User: One residue stands out on this target: a phenylalanine held in a loop, next to a helix that carries acidic side chains. The protein is a DUF4325 domain-containing protein from Methanosarcinales, and the sequence here may be only one of its domains. The binder is a nanobody.

Target sequence: MNTLNEKVIRAIRIADHVFRHLAFRESADDLFSYISSLEESDVIIDFSGVESITRSFAHQYLKNKDMSKKRIIERNIPSNVIQMFELVKKQKSERVRIDAEPIEVVDVVCSF

Starting nanobody: EVQLVESGGGLVQAGGSLRLSCVASGIISSSYTMAWYRQPPGNERDWVATIAGGYTQYADSVKGRFTVSRDNAKNTLYLQMNSLEPEDTATYYCWDLRRAIWGQGTLVTVSS

A model of the two together, with the target as the first chain:
């Protein structure tokens, strides 16, 4: 018998708990401190009402999400927030790639 | 255990002013996200204002009339309410996001 839906899911409307303008990175820490205190294993973060986001908040949010033991499900993400998340993910991926290829790049340069 | 206690509510004439206080029994950092909410009689709780790290945001219905502020030395959050309207009648609650705690509320009644 499957009873997981009611026990595992909490919905959080971020505009009701944090800000409509997601500017202050410490608010991302506050949000995930709250999330970690919840009994539910799955948390829906509803972005309805969010108007803007800074790179600073987006970076901290994504870092905290990656470190969270909860399953984070995001809903109603405005296009400007999606674009910021993708920008931060791309920059993180490019930094990791640069670190992962130092020998190959150096060998090519040193060779000729 | 940290507790939040609101005070300063009461009966006031339309056009009047009130200042609400929320005293925390523990330290509230200047970086912590704290907010004021209100619950009009027979209605759901509505967000009013949020403060974190010197940043403030307001619901459209109160912008320009209400001011949230914090005195960290006194562990106190304030809501200055000016130009009060009958629609501002509600129980006002203080919220500490990081600790996931509410105060008990203070009733504001605005008469026409």
């Amino acid at each position: 018998m499957n009873t997981l839906n009611e026990k595992v899911i909490r919905a959080i409307r971020i505009a009701d708990h944090v800000f409509r303008h997601l500017a202050f990175r410490e608010s991302a820490d506050d949000l995930f401190s709250y999330i970690s205190s919840l009994e539910e294993s799955d948390v829906i973060i509803d972005f309805s009402g969010v108007e803007s986001i800074t790179r600073s908040f987006a970076h901290q949010y994504l870092k905290n999400k990656d470190m969270s033991k909860k399953r984070i499900i995001e809903r109603n993400i405005p296009s400007n927030v999606i674009q910021m998340f993708e920008l931060v993910k791309k920059q993180k991926s490019e930094r990791v790639r640069i670190d992962a290829e130092p020998i190959e790049v150096v060998d090519v340069v040193c060779s000729f | 255990e940290v507790q939040l206690v609101e005070s300063g509510g009461g009966l006031v004439q339309a056009g009047g002013s009130l200042r609400l206080s929320c005293v925390a029994s523990g330290i509230i950092s200047s970086s912590y996200t704290m907010a004021w909410y209100r619950q009009p009689p027979g209605n759901e709780r509505d967000w009013v204002a949020t403060i974190a790290g010197g940043y403030t945001q307001y619901a459209d219905s109160v912008k320009g009339r209400f001011t949230v502020s914090r005195d960290n030395a006194k562990n106190t959050l304030y809501l200055q309410m000016n130009s009060l309207e009958p629609e501002d009648t509600a129980t006002y609650y203080c919220w500490d996001l990081r600790r996931a705690i509410w105060g008990q509320g203070t009733l504001v009644t605005v008469s026409s």

What should I know before we change anything?

Advisor: Every structure and every verdict here is computed, and nobody has measured binding. Numbering runs sequentially along each chain, so it won't match standard antibody schemes. The phenylalanine is Phe24 of the target, and the helix beside it carries Glu26, Asp30 and Ser33. In the starting model, CDR2 of the binder lies over Phe19 and Phe24, while CDR1 and CDR3 meet the helix. Binder Arg98 forms a salt bridge with target Asp30. The starting design is the first incumbent, and each mutant is compared with the incumbent of its moment.

User: Start in CDR1, where binder Ser31 rests against target Glu26. What does Ser31→Ala do?

Advisor: Ser31→Ala is predicted to be tolerated, scoring about level with the incumbent, which stays. Alanine makes only marginal contact with Glu26 and Asp30. The pose also shifts: binder Gln57 loses its contacts with Phe19 and the Arg20 backbone, while Trp47 gains packing on Phe19. Serine and alanine are both small, so probably little was at stake.

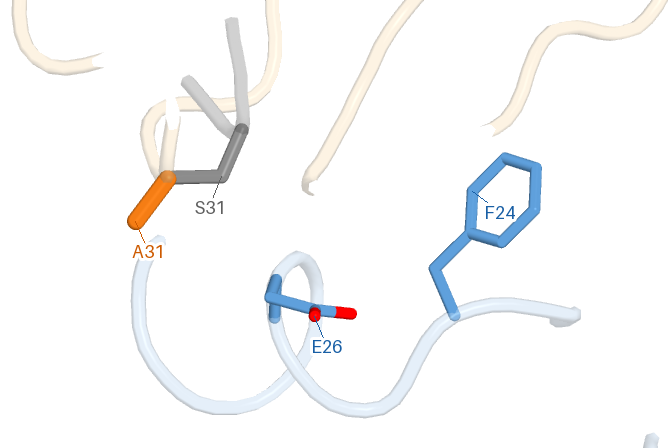
Close-up of Ser31→Ala with target residues Phe24 and Glu26; the old side chain is gray, the new one orange and the target's residues blue. Only one of the repeated predictions is pictured each time, with dashes for its possible hydrogen bonds; the description keeps to bonds found in a majority of the models.

User: Next door, Tyr32 only grazes target Asp30. What about Tyr32→Arg?

Advisor: Tyr32→Arg scores above the incumbent in the predictions and becomes the new incumbent. The contacts explain little, since arginine also only grazes Asp30. The one recorded gain is elsewhere, where binder Arg98 now packs on target Ser33. A more polar side chain may simply suit this acidic neighborhood better than an aromatic ring.

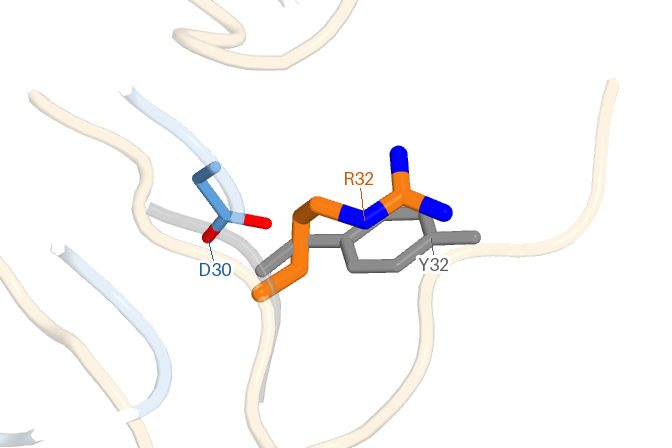
Close-up of Tyr32→Arg beside target residue Asp30.

User: With Arg32 in place, move to CDR2. Ala52 touches Phe19 and Phe24 of the target. And Ala52→Val?

Advisor: Ala52→Val is expected to hurt, so the incumbent stays. Valine keeps Phe24 but loses Phe19. Around it, binder Tyr55 lets go of target Ala23, and the Gln57 side chain loses its hydrogen bonds to the backbone of Arg20 and His21. The extra bulk probably disturbs a close fit.

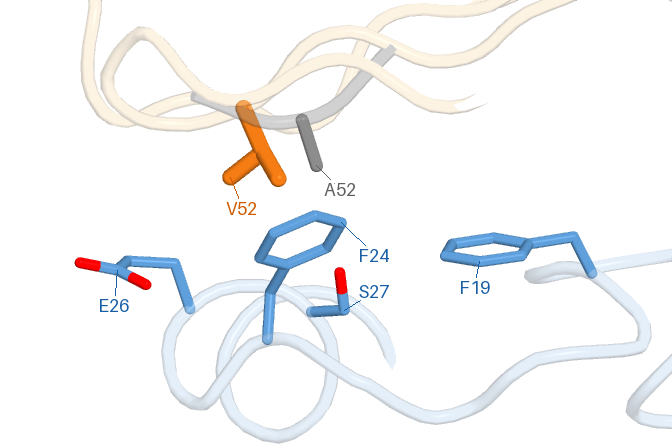
Close-up of Ala52→Val with target residues Phe19, Phe24, Glu26 and Ser27.

User: In CDR3, binder Arg98 has its salt bridge to Asp30, plus packing and a hydrogen bond at Ser33. Try Arg98→Asn.

Advisor: Arg98→Asn is predicted to be severely damaging: it falls far below the incumbent, and the model no longer settles on a reliable placement. Asparagine is polar but neutral, so a likely reason is that nothing is left to answer the negative charge of Asp30. The arginine stays.

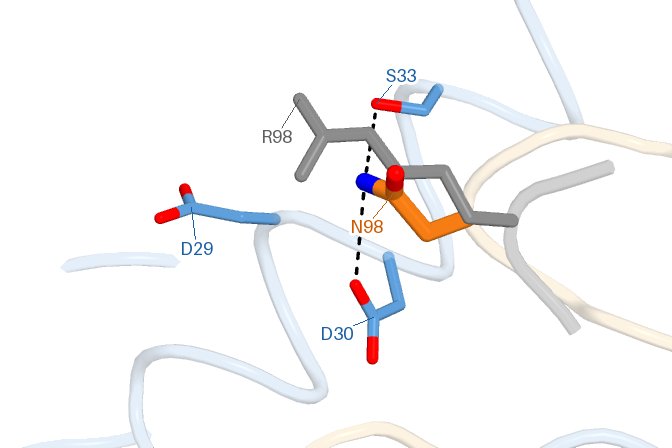
Close-up of Arg98→Asn with target residues Asp29, Asp30 and Ser33.

User: Gly53, in CDR2, just brushes Phe24. What if it gains a large aromatic ring, Gly53→Phe?

Advisor: This mutant scores below the incumbent, even though Gly53→Phe adds packing on Phe24 and Glu26. Elsewhere, binder Thr33 loses its packing on Asp30, Tyr55 loses Ala23, and binder Lys63 ends up near target Arg20, which has the same charge. The new side chain seems to cost its neighbors more than it brings. The incumbent is unchanged.

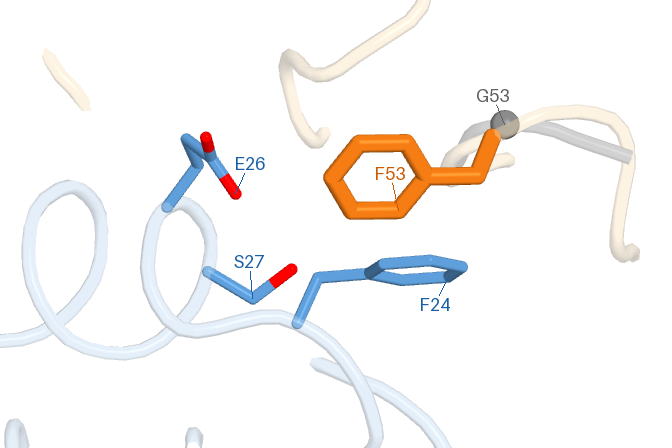
Close-up of Gly53→Phe with target residues Phe24, Glu26 and Ser27, the old binder laid onto the new pose.

User: Back to Ser31, which in the incumbent packs on Phe24 and Glu26. How does Ser31→His fare?

Advisor: It makes no real difference in the predictions, and the incumbent stays. Histidine keeps both contacts and adds a hydrogen bond to Glu26. Against that, Tyr37 loses its hydrogen bond to the Asp16 backbone, Ala52 loses Phe24, and Lys63 again sits near Arg20. The gain and the losses may roughly cancel.

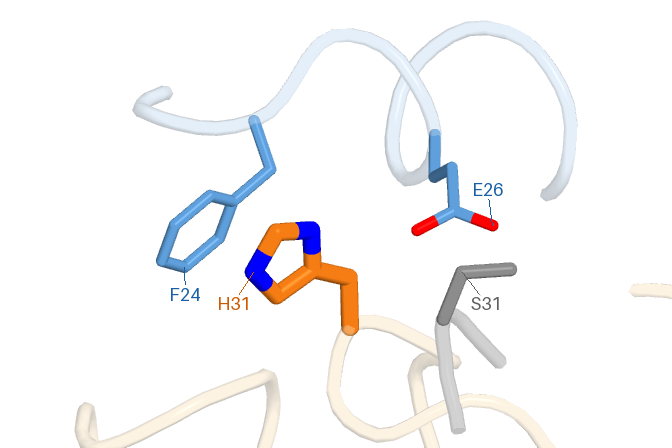
Close-up of Ser31→His with target residues Phe24 and Glu26.

User: Ala52 sits between two target phenylalanines. Would Ala52→Phe stack better than valine did?

Advisor: Ala52→Phe is predicted to be damaging, and the incumbent holds. The ring does reach Phe19, Phe24 and Glu26, and binder Trp95 gains packing on His17. Yet Ser31 loses Glu26 and Tyr55 loses Ala23. As with valine, the likely problem is size.

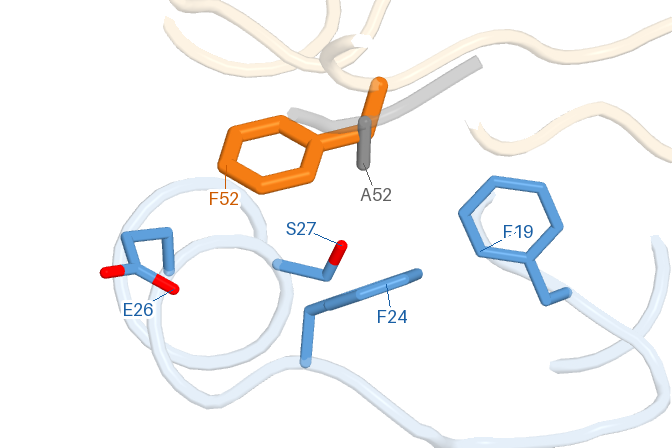
Close-up of Ala52→Phe with target residues Phe19, Phe24, Glu26 and Ser27.

User: Leu97 in CDR3 touches His17, Val18, Asp30, Leu31 and Tyr34 on the target. What does Leu97→Tyr do?

Advisor: Leu97→Tyr scores far below the incumbent, with no dependable pose, so leucine is kept. Tyrosine is larger and more polar than leucine, and a site this closely surrounded may not accept it. With no trustworthy pose, that stays a guess.

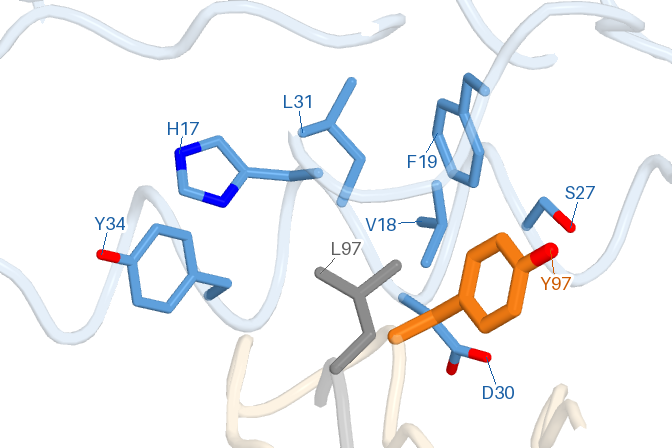
Close-up of Leu97→Tyr with target residues His17, Val18, Phe19, Ser27, Asp30, Leu31 and Tyr34.

User: Ala100, also in CDR3, packs on target Tyr34. How about Ala100→Val?

Advisor: Ala100→Val is expected to hurt badly. The predicted placement becomes unreliable, and the incumbent remains. Both residues are nonpolar, so the added size is the likelier culprit, though there are no new contacts to confirm it.

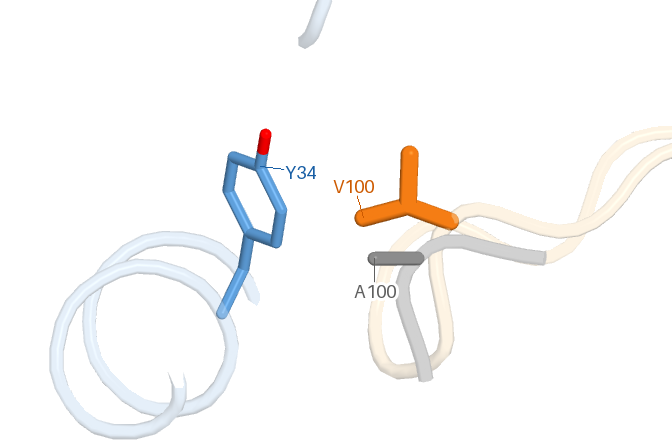
Close-up of Ala100→Val beside target residue Tyr34.

User: Arg98 again, this time keeping the positive charge: Arg98→Lys?

Advisor: Arg98→Lys is predicted to be tolerated, about equal to the incumbent, which is retained. Lysine still packs on Asp30 and Ser33, although the modelled salt bridge and the hydrogen bond to Ser33 are gone. Having a positive charge close to Asp30 may matter more than the exact contact.

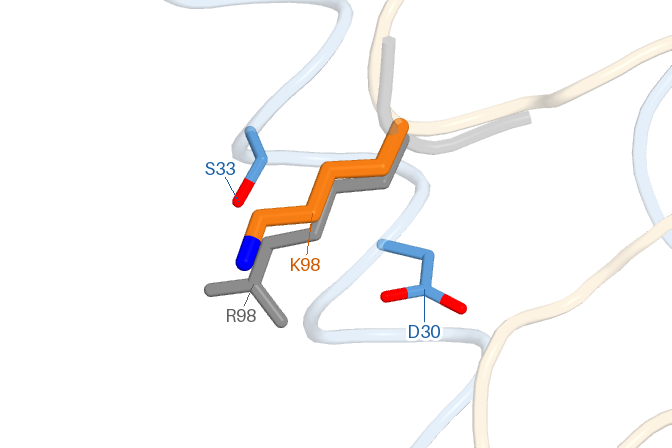
Close-up of Arg98→Lys with target residues Asp30 and Ser33.

User: And Gly53→Val, a smaller side chain than phenylalanine?

Advisor: Far below the incumbent, with no pose to rely on, so glycine stays. Glycine made only slight contact with Phe24, so no lost contact accounts for the fall. Perhaps the backbone here needs glycine's freedom, or there is little room for a side chain.

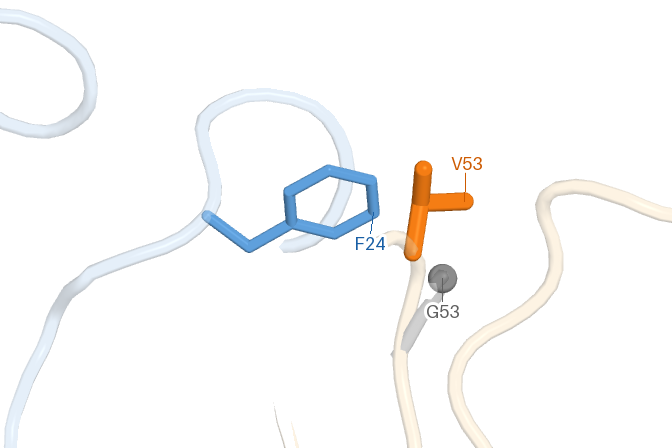
Close-up of Gly53→Val beside target residue Phe24, the variant laid onto the earlier design's pose.

User: Tyr55, in CDR2, packs on target Phe19 and Ala23. What follows from removing only its hydroxyl, Tyr55→Phe?

Advisor: Tyr55→Phe scores below the incumbent, which therefore stands. The ring moves to Phe24 and gives up Phe19 and Ala23. Ser31 also loses Glu26, Tyr37 its hydrogen bond to the Asp16 backbone, and Ala52 its packing on Phe19. The hydroxyl seems to matter, but no hydrogen bond from it was recorded, so how it helps is unclear.

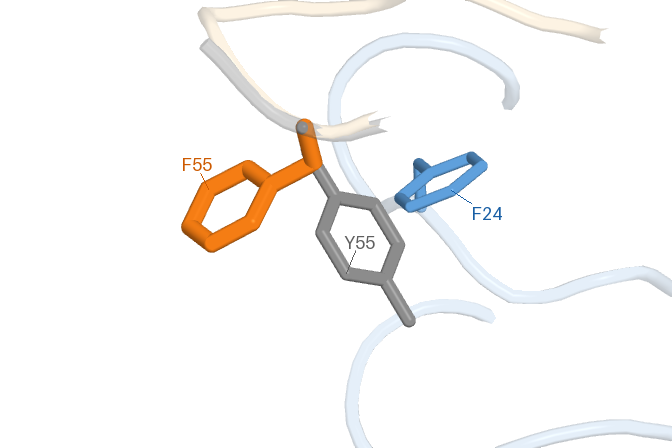
Close-up of Tyr55→Phe beside target residue Phe24, the old binder laid onto the new pose.

User: What about the smallest step at position 53 so far, Gly53→Ser?

Advisor: Gly53→Ser is predicted to be severely damaging, again without a confident placement, and the incumbent is kept. Serine is small, so bulk alone is a weak explanation. Losing glycine itself may be the problem, though the contacts can't settle it.

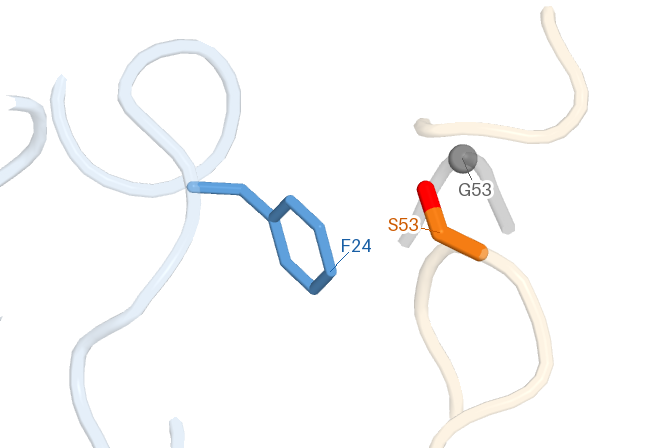
Close-up of Gly53→Ser beside target residue Phe24.

User: Gln57, in CDR2, packs on Phe19 and His21, and its side chain hydrogen-bonds to the backbone of Arg20 and His21. Does Gln57→Lys work?

Advisor: No, Gln57→Lys lands far below the incumbent in the predictions. The pose shifts, lysine packs on Phe24 instead, and those hydrogen bonds disappear. Trp47 gains Phe19, but Ser31, Tyr37 and Ala52 each lose a contact. A positive charge is probably a poor choice near target Arg20. Glutamine remains.

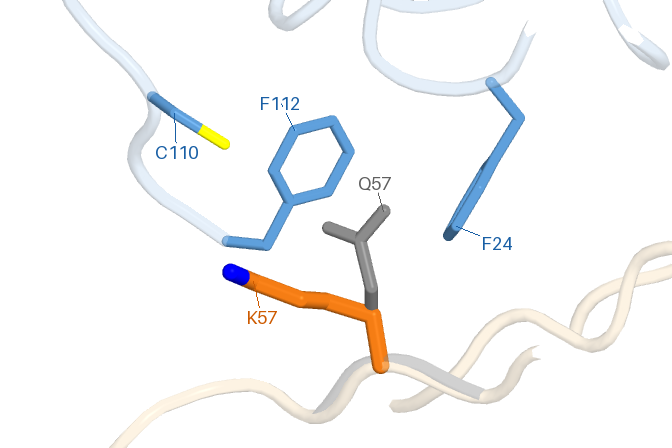
Close-up of Gln57→Lys with target residues Phe24, Cys110 and Phe112, the old binder laid onto the new pose.

User: Thr33, in CDR1, hydrogen-bonds to Ser27 and Asp30, and its backbone also bonds to Asp30. What does Thr33→His change?

Advisor: Thr33→His is predicted to be strongly advantageous, far above the incumbent, and it is carried forward beside Arg32. Histidine keeps the hydrogen bond to Ser27 and the backbone one to Asp30, and adds packing on Ser27. It gives up the side-chain contacts with Asp30. The pose shifts too: Trp47 now packs on Phe19, Gln57 on Phe24, and the Trp95 side chain bonds to the His17 backbone, while Ser31, Tyr37 and Thr50 lose contacts. The larger ring probably fills the space by Ser27 better, but the shift may contribute as well.

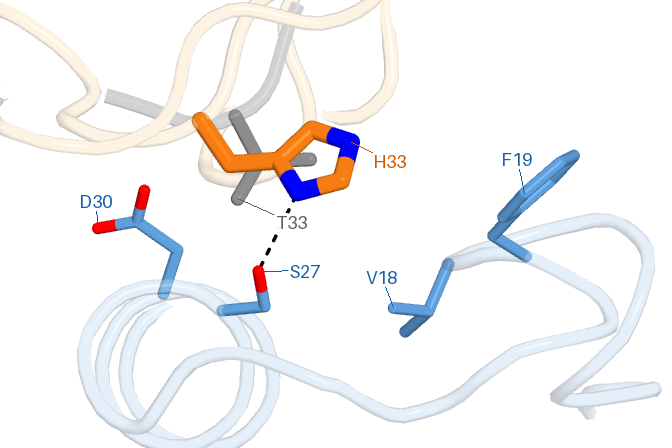
Close-up of Thr33→His with target residues Val18, Phe19, Ser27 and Asp30.

User: In this new incumbent, Arg98 packs on Asp30 and Ser33. Is Arg98→Leu an option?

Advisor: Arg98→Leu is expected to hurt severely. The predicted pose is lost, and arginine stays. Leucine is nonpolar and uncharged, so it offers nothing to Asp30's negative charge. This agrees with the earlier results, where asparagine failed and lysine held level.

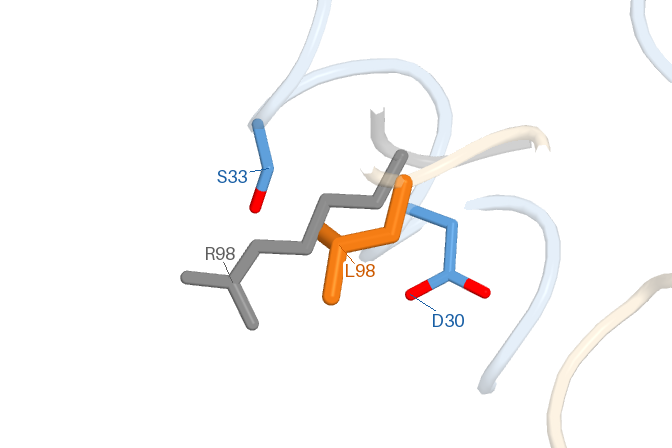
Close-up of Arg98→Leu with target residues Asp30 and Ser33.

User: Arg32 now packs on Glu26, and its backbone hydrogen-bonds to Asp30. Does Arg32→Asn alter the picture?

Advisor: Hardly: the mutant is rated on a par with the incumbent, and Arg32 is kept. Asparagine still packs on Glu26, keeps the backbone bond, and adds packing and a hydrogen bond at Asp30. A full positive charge therefore doesn't look essential here, and a polar side chain may be enough.

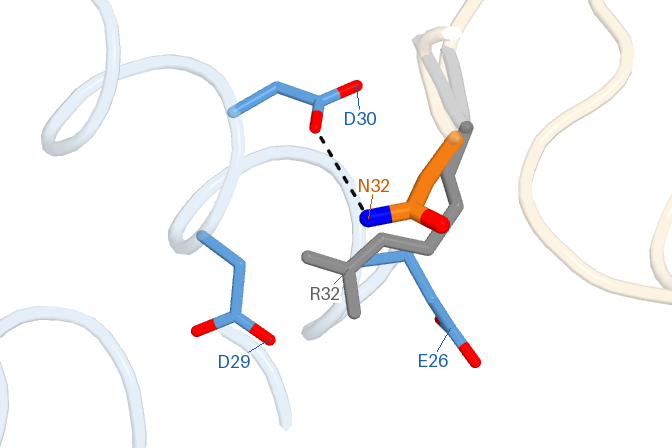
Close-up of Arg32→Asn with target residues Glu26, Asp29 and Asp30.

User: Leu97 packs on His17, Val18, Ser27, Asp30 and Leu31, with a backbone hydrogen bond to His17. What about trimming it, Leu97→Val?

Advisor: Leu97→Val scores above the incumbent and replaces it. Valine keeps the backbone bond but packs only on Val18 and Asp30. In return, Arg32 packs on Asp30 and Arg98 regains its hydrogen bond to Ser33. A smaller nonpolar side chain may let these neighbors settle closer to the helix.

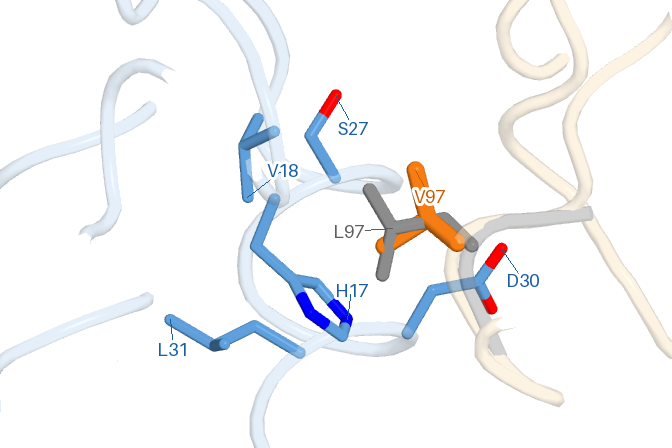
Close-up of Leu97→Val with target residues His17, Val18, Ser27, Asp30 and Leu31.

User: So which design comes out on top, and what does this target want from a binder?

Advisor: The overall best combines Tyr32→Arg, Thr33→His and Leu97→Val, and it is predicted to be far better than the start.

Final design: EVQLVESGGGLVQAGGSLRLSCVASGIISSSRHMAWYRQPPGNERDWVATIAGGYTQYADSVKGRFTVSRDNAKNTLYLQMNSLEPEDTATYYCWDVRRAIWGQGTLVTVSS

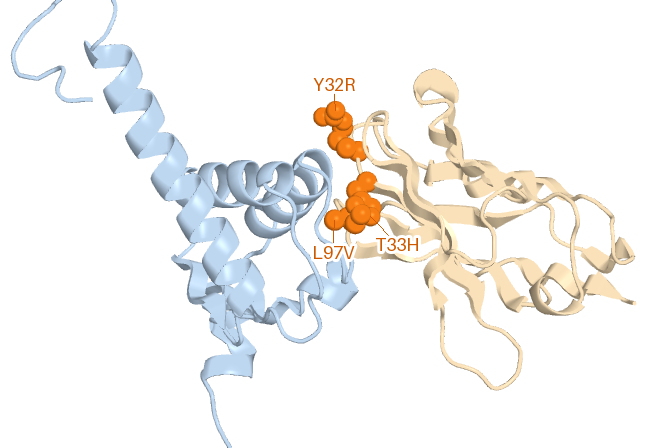
The whole final complex, with the target pale blue, the binder pale orange, and the side chains that differ from the start shown as orange spheres.

The predictions favor a positive charge at binder position 98, facing target Asp30: arginine and lysine score alike, while asparagine and leucine fail. Beside it, position 33 favors histidine over threonine, with contacts at Ser27 and Asp30. Position 32 does better with arginine than tyrosine near Glu26 and Asp30, and asparagine does as well as arginine. Position 97 favors a compact nonpolar side chain against Val18 and Asp30, with valine above leucine and tyrosine far below.

Over the target's phenylalanines, restraint pays. Position 52 favors alanine over valine or phenylalanine, position 53 favors glycine over everything tried, and position 100, against Tyr34, favors alanine over valine. Tyr55 is better kept than changed to phenylalanine, for reasons the contacts leave open. Gln57 is better than lysine, perhaps because Arg20 is close. Position 31 is forgiving, since alanine and histidine both match serine.

What to avoid, then, is added bulk at the tight positions, loss of the charge facing Asp30, and new positive charge near Arg20. Added contacts alone are a poor guide: both phenylalanine substitutions in CDR2 gained packing and still scored lower.